Edits to a minibinder against the ATP synthase epsilon chain

The target was the epsilon chain of ATP synthase from Elusimicrobiota. Its binding site consisted mainly of strands and loops, with an exposed strand edge, hydrophobic side chains and several charged residues.

Target sequence: MSKKLTLNLITPEKQLISNREADMVVLPALLGEMGILPGHIKTIVQLGMGSLRYKNDGKEEEFAVLGGFAEVLHNVVNVFAEGADLADEIDEEVEKQKIKAVKESLSRKDADIDFELAEIEIKQAIARMKVKKRHM

Starting design: MISPDDFEFLDEVDFELGDRRFRQRAYLVPRARFDELLDALAEDPRVTAILGLNADDDEEIIVVVIEEDR

In silico complex, binder last:
Amino acid sequence: MSKKLTLNLITPEKQLISNREADMVVLPALLGEMGILPGHIKTIVQLGMGSLRYKNDGKEEEFAVLGGFAEVLHNVVNVFAEGADLADEIDEEVEKQKIKAVKESLSRKDADIDFELAEIEIKQAIARMKVKKRHM
Amino acid sequence: MISPDDFEFLDEVDFELGDRRFRQRAYLVPRARFDELLDALAEDPRVTAILGLNADDDEEIIVVVIEEDR
């Protein structure tokens, strides 16, 4: 029985984590947070927007994940995220300005704006800020 | 040392997948204590999953601990 998980974090642009050992991985599932430990059954997990974090030998690393899915198989956790940001690198003020700019564009009733994309951008910025607050 | 037994017990269910046997226990836990409890449960070799499900009160979380019997 392995006492370690192998974690991979993959986005459309790049692989952020490759074959990283972990004692535990916490995923932002749709219904709440899900802690994966060695011996976990095979599963596919739909991800919301929130905190992905893992611990290895007392050290923790945390990311904001912006949706996607994960698969768990034979102590391997593969996370296929639509976007991911290292929590330390998130700037709350930048995310607040993004929200403000999108809201200002929406209130002008600009015919060229994609309202569904704007909603996603606001949700993503909010999720990043929540992860940063947890991290601090 | 923090333990799920320090918190309000909600429910217990035993289940099987193939020849593997599991026990699921649910507890009501303050959200502020969730990370600490995760760390403690991660040290138990029988624990294979921990779920933190949102409760009606956003200061509380329903923690589900899944153990394998071997």

The 70-residue binder initially paired its third strand with the backbone of target E33, G35 and L37. Its helix faced target M24, E33, R53, K55 and R134, while its first two strands reached target G39 and I41. All structures and outcomes below came from computational prediction, not from experiment. Each step edited the binder and was compared with the current lead, the best design up to that point.

Step 1. Against the target, I50→L made for a much worse predicted binder. In the third strand, I50 had formed a backbone hydrogen bond with target G35 and rested against target L37. With leucine, no reliable complex emerged, suggesting that side-chain shape mattered as well as hydrophobicity.

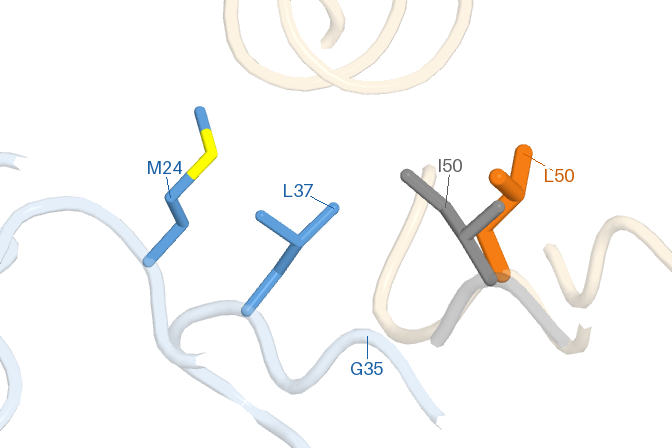
I50→L near target M24, G35 and L37, with the old side chain gray, the new one orange and target residues blue. These views use one predicted model apiece and draw its polar contacts as dashes; the description keeps to bonds found in a majority of the models.

Step 2. For P45→D, T48→I, L51→R and D69→N, the model expected binding to fall sharply. Binder T48 had paired with target L37, and L51 had lain against target M34; the other positions lacked steady contacts. The variant could not be placed confidently. Charge beside the hydrophobic methionine may have contributed, but no edit was isolated.

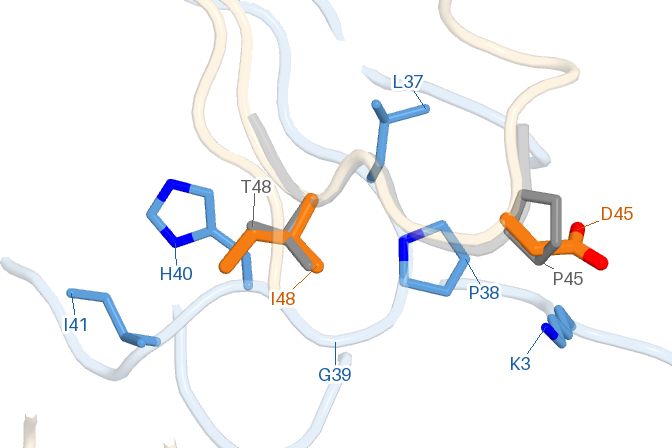
T48→I and P45→D with target L37, P38, G39, H40 and I41.

Step 3. Due to N54→P, the predicted interaction was greatly reinforced, and the variant became the current lead. In the loop after the third strand, asparagine had grazed target L31; proline grazed target L31 and G32, while binder V47 eased away from target L37. These contacts hardly explained the gain. Proline restricts backbone motion and may have steadied the strand's end.

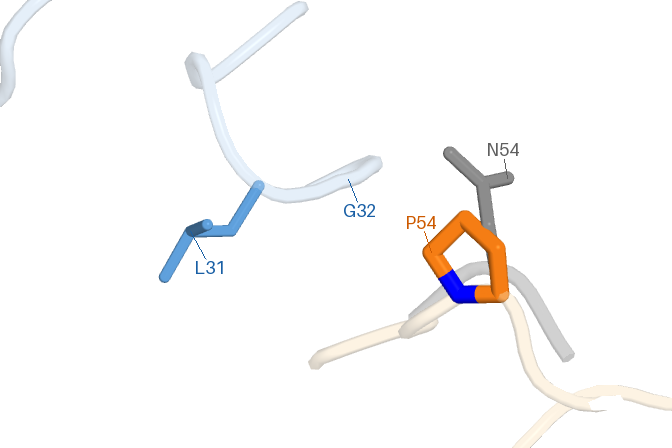
N54→P beside target L31 and G32.

Step 4. L53→D made predicted binding far weaker. Leucine, at the end of the third strand, had nestled against target L31, and the variant had no dependable binding mode. A carboxylate is costly to bury and probably suited this nonpolar neighbor poorly.

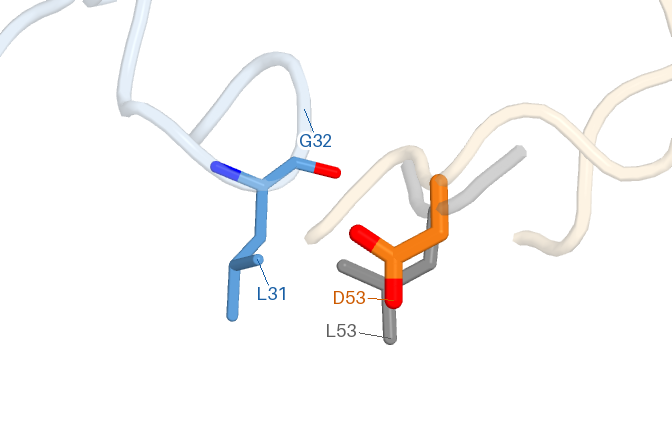
L53→D beside target L31 and G32.

Step 5. By the model's reckoning, the variant with D39→E, T48→V, I50→M and L53→H was a much weaker binder than the current lead. The edits altered the salt bridge to target K55 and the strand residues facing target G39, L37 and L31. The complex became uncertain, with no single edit identifiable as the cause.

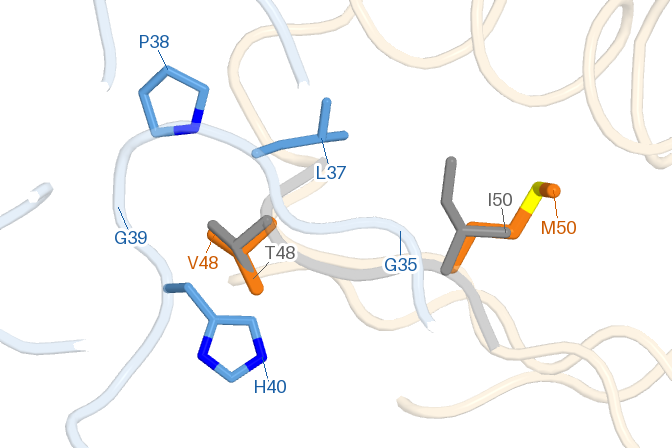
T48→V and I50→M with target G35, L37, P38, G39 and H40.

Step 6. V47→F, T48→L, I50→N and G52→R were evaluated together, and the result was predicted to bind far more loosely. Binder residues 48, 50 and 52 had supplied the backbone pairing to target L37, G35 and E33. No convincing arrangement remained, perhaps because polar or bulkier side chains disturbed this close approach.

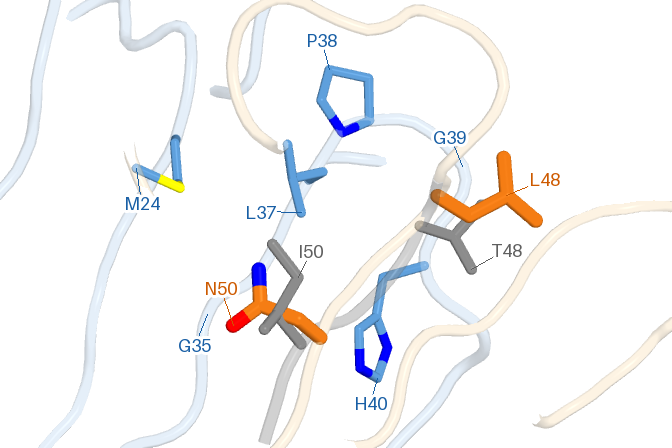
T48→L and I50→N, overlaid on the earlier pose, with target M24, G35, L37 and G39.

Step 7. Against the target, F34→Y made for a better predicted binder and was carried forward. This helix residue kept its ring against target E33 and added a hydrogen bond to it, plausibly through the new hydroxyl. A close, like-charge approach between binder D35 and target E33 also disappeared.

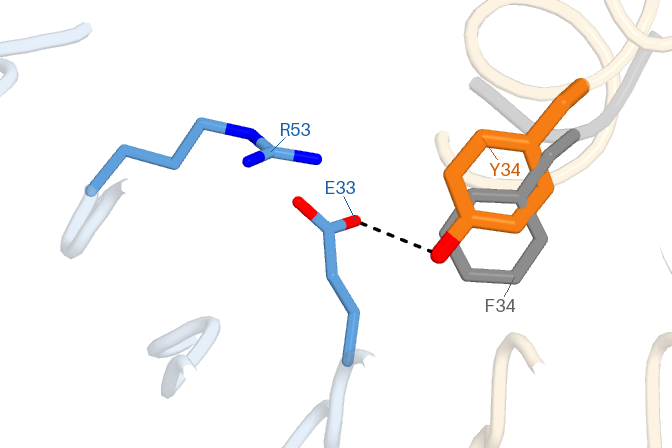
F34→Y with target E33 and R53.

Step 8. For D11→E, A32→S, L38→M and L51→M, the model expected binding to rise, and all were retained. Binder positions 11 and 32 had no steady contact before or after. Like the leucines they replaced, M38 in the helix met target M24, and M51 in the third strand met target M34. Flexible methionines may have fitted better, although neither was tested alone. The gain came despite binder D35 again approaching target E33.

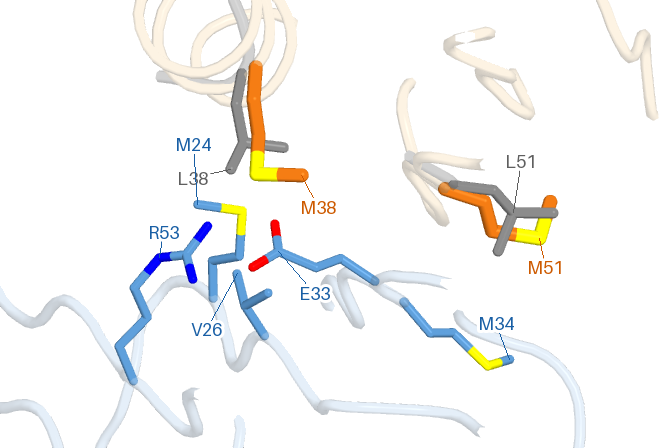
L38→M and L51→M with target M24, V26, E33 and M34.

Step 9. Due to T48→S and P54→L, the predicted interaction was severely undermined, leaving no trustworthy pose. Serine removed a methyl group from the residue lying against target G39, and leucine removed the loop's proline ring near target L31. Either could have loosened the paired strand.

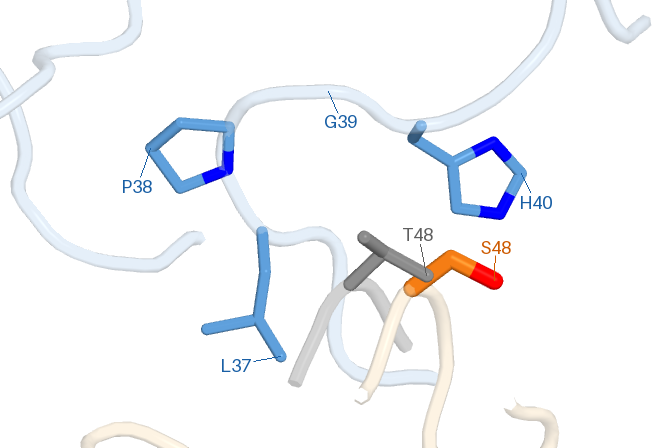
T48→S with target L37, P38, G39 and H40.

Step 10. R20→Q, F22→G, M38→K and P54→A made predicted binding much weaker. Binder R20 had hydrogen-bonded to the backbone of target G39, while F22 and M38 had covered target I41 and M24. The model could not settle on a complex, and these simultaneous changes, including loss of the proline, could not be disentangled.

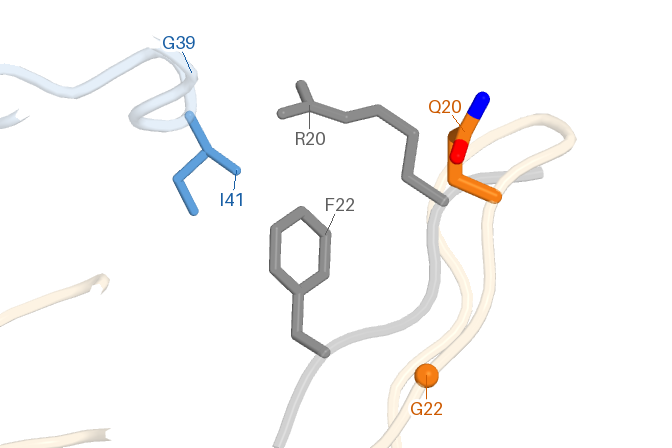
R20→Q and F22→G, overlaid on the earlier pose, with target G39 and I41.

Step 11. By the model's reckoning, the V47→F variant was a far weaker binder than the current lead. Valine, in the loop before the third strand, had only brushed target L37 and P38, yet the variant's placement was unreliable. An aromatic ring may have been too large here, consistent with step 6.

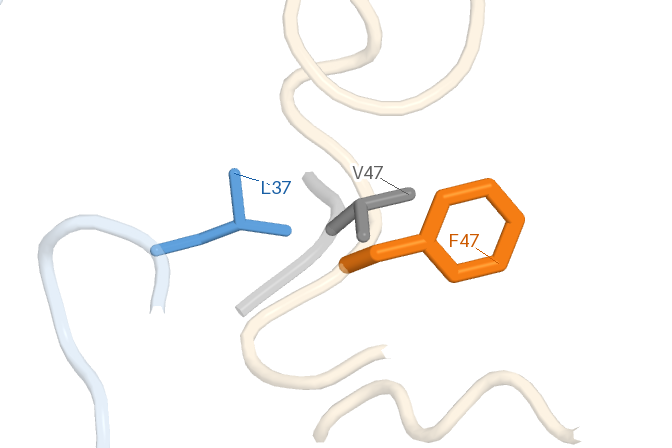
V47→F beside target L37.

Step 12. The variant evaluated carried L17→D and T48→V, and it was predicted to bind more tightly, becoming the current lead. Binder D17, in the first strand, still touched target I41. V48 kept the backbone bond to target L37 and the contact with target G39, while binder D35 no longer crowded target E33. Valine preserves threonine's branched shape and favors strands, which may have helped, but neither edit was isolated.

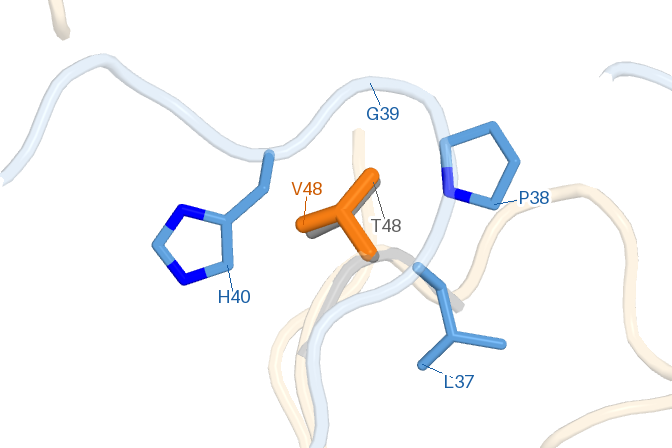
T48→V with target L37, P38, G39 and H40.

Step 13. Against the target, Q24→K and R46→N made for an essentially unchanged predicted binder and were not retained. Neither binder position, in the second strand and a loop respectively, engaged the target steadily before or after, which probably explained the tolerance.

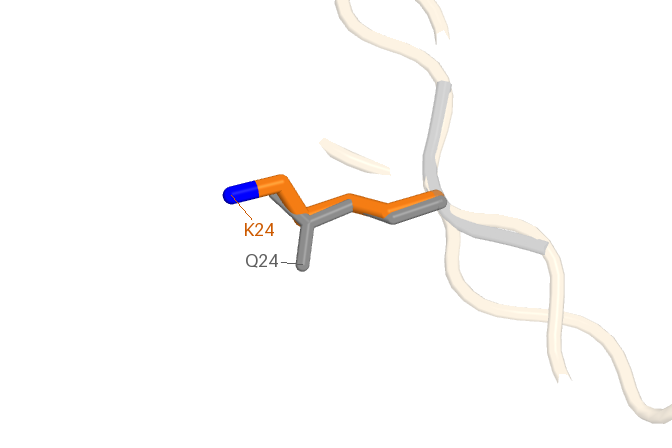
Q24→K, with no target residue close enough to be drawn.

Step 14. For A49→V, the model expected binding to fall. Alanine, within the paired strand, had lightly touched target G35, L37 and H40; valine pressed against target M34 and H40. Closer contact brought no benefit, possibly because the extra bulk strained the strand pairing.

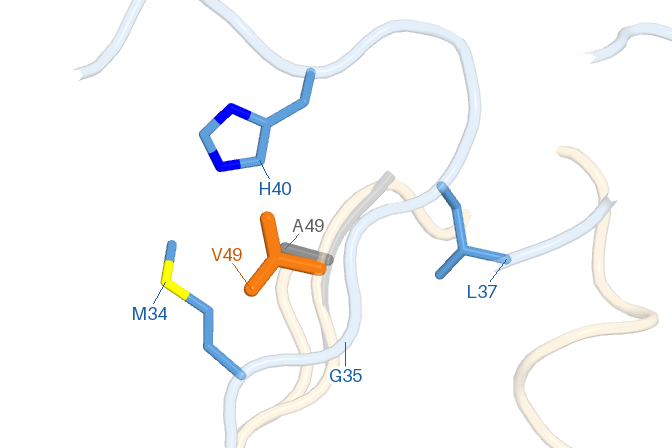
A49→V with target M34, G35, L37 and H40.

Step 15. Due to F15→Y, D17→N, V48→A and A49→V, the predicted interaction was greatly undermined. Binder position 15 stayed out of steady contact, N17 still met target I41, and V47 moved against target L37. V49 behaved as in step 14, while A48 kept its backbone bond but lost contact with target G39, a possible contributor to the larger decline.

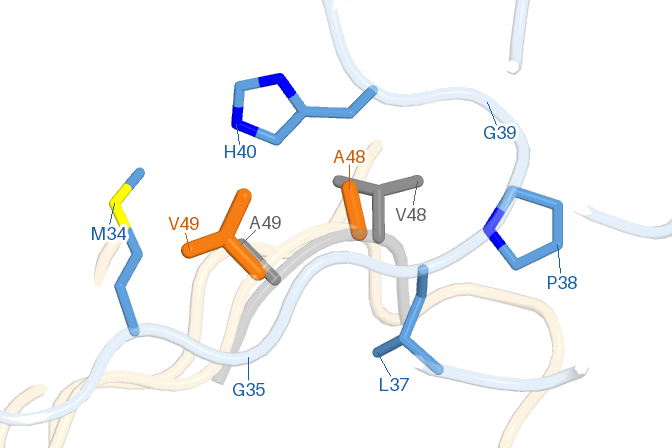
V48→A and A49→V with target M34, L37, G39 and H40.

Step 16. I50→A made predicted binding far weaker. The backbone bond to target G35 survived, but the shorter side chain no longer packed with target L37. Together with step 1, this suggested a need for both isoleucine's bulk and its branching next to the backbone.

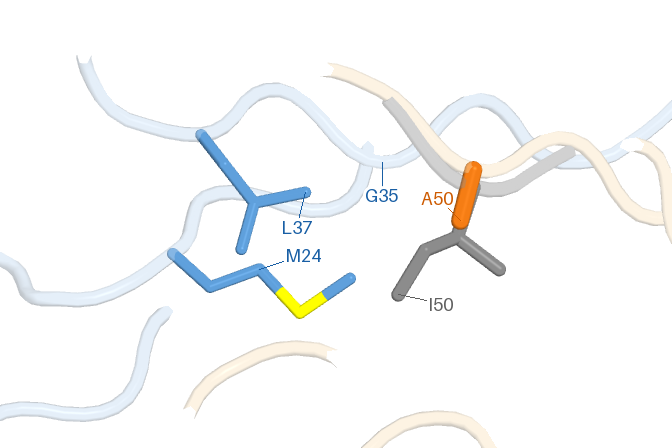
I50→A with target M24, G35 and L37.

Step 17. By the model's reckoning, the variant with R20→H and A42→Y was a much weaker binder than the current lead, and its position on the target was unclear. Histidine may have fallen short of target G39, or tyrosine may have overfilled the space where the helix's alanine had met target M24.

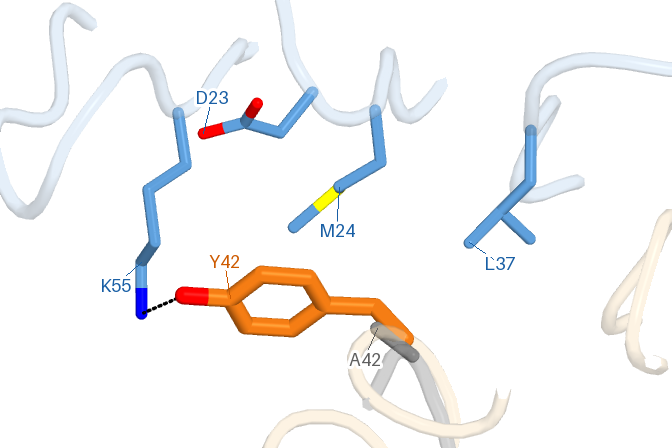
A42→Y with target D23, M24, L37 and K55.

Step 18. R20→L was evaluated, and the result was predicted to bind far more loosely. Arginine, in the second strand, had hydrogen-bonded to the backbone of target G39; leucine made no lasting contact. Its side chain cannot donate a hydrogen bond, which probably accounted for the decline.

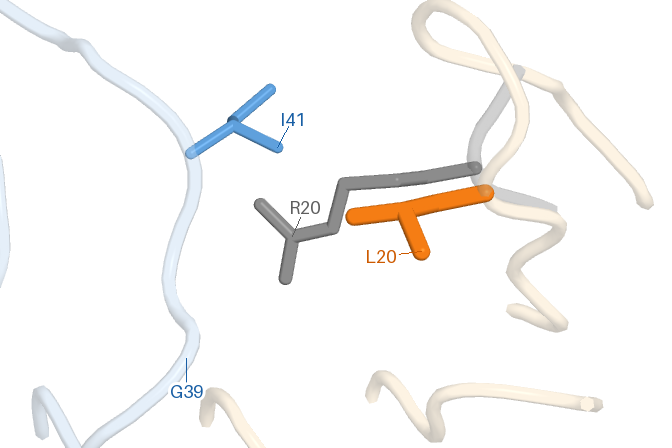
R20→L with target G39 and I41.

The best design overall came from step 12 and combined D11→E, L17→D, A32→S, F34→Y, L38→M, T48→V, L51→M and N54→P. Its interface was modelled confidently, and it was predicted to bind far better than the starting design.

Final design: MISPDDFEFLEEVDFEDGDRRFRQRAYLVPRSRYDELMDALAEDPRVVAIMGLPADDDEEIIVVVIEEDR

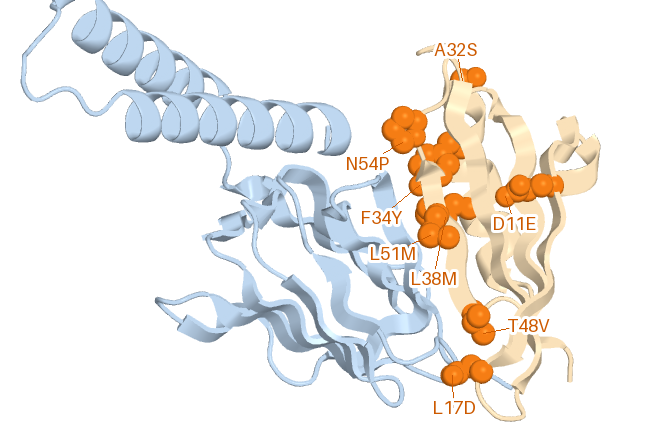
The final complex, with the target pale blue, the binder pale orange and side chains differing from the start as orange spheres.

For this target, the predictions favored a binder strand pairing through positions 48, 50 and 52 with target L37, G35 and E33. The preferred strand had a compact branched residue at 48, alanine at 49, isoleucine at 50, and hydrophobic residues at 51 and 53 against target M34 and L31, followed by proline at 54. Binder R20 reaching target G39 and Y34 hydrogen-bonding to target E33 were also favored.

Less directly tested were binder F22 against target I41, M38 against target M24 and V26, and the small A42 against target M24. The same held for the acidic binder residues, D35 bridging to target R53 and R134 and D39 to target K55. The predictions argued against extra bulk at binder positions 47 and 49, reshaping or shortening I50, an acidic residue at 53, and giving up the hydrogen bond from R20.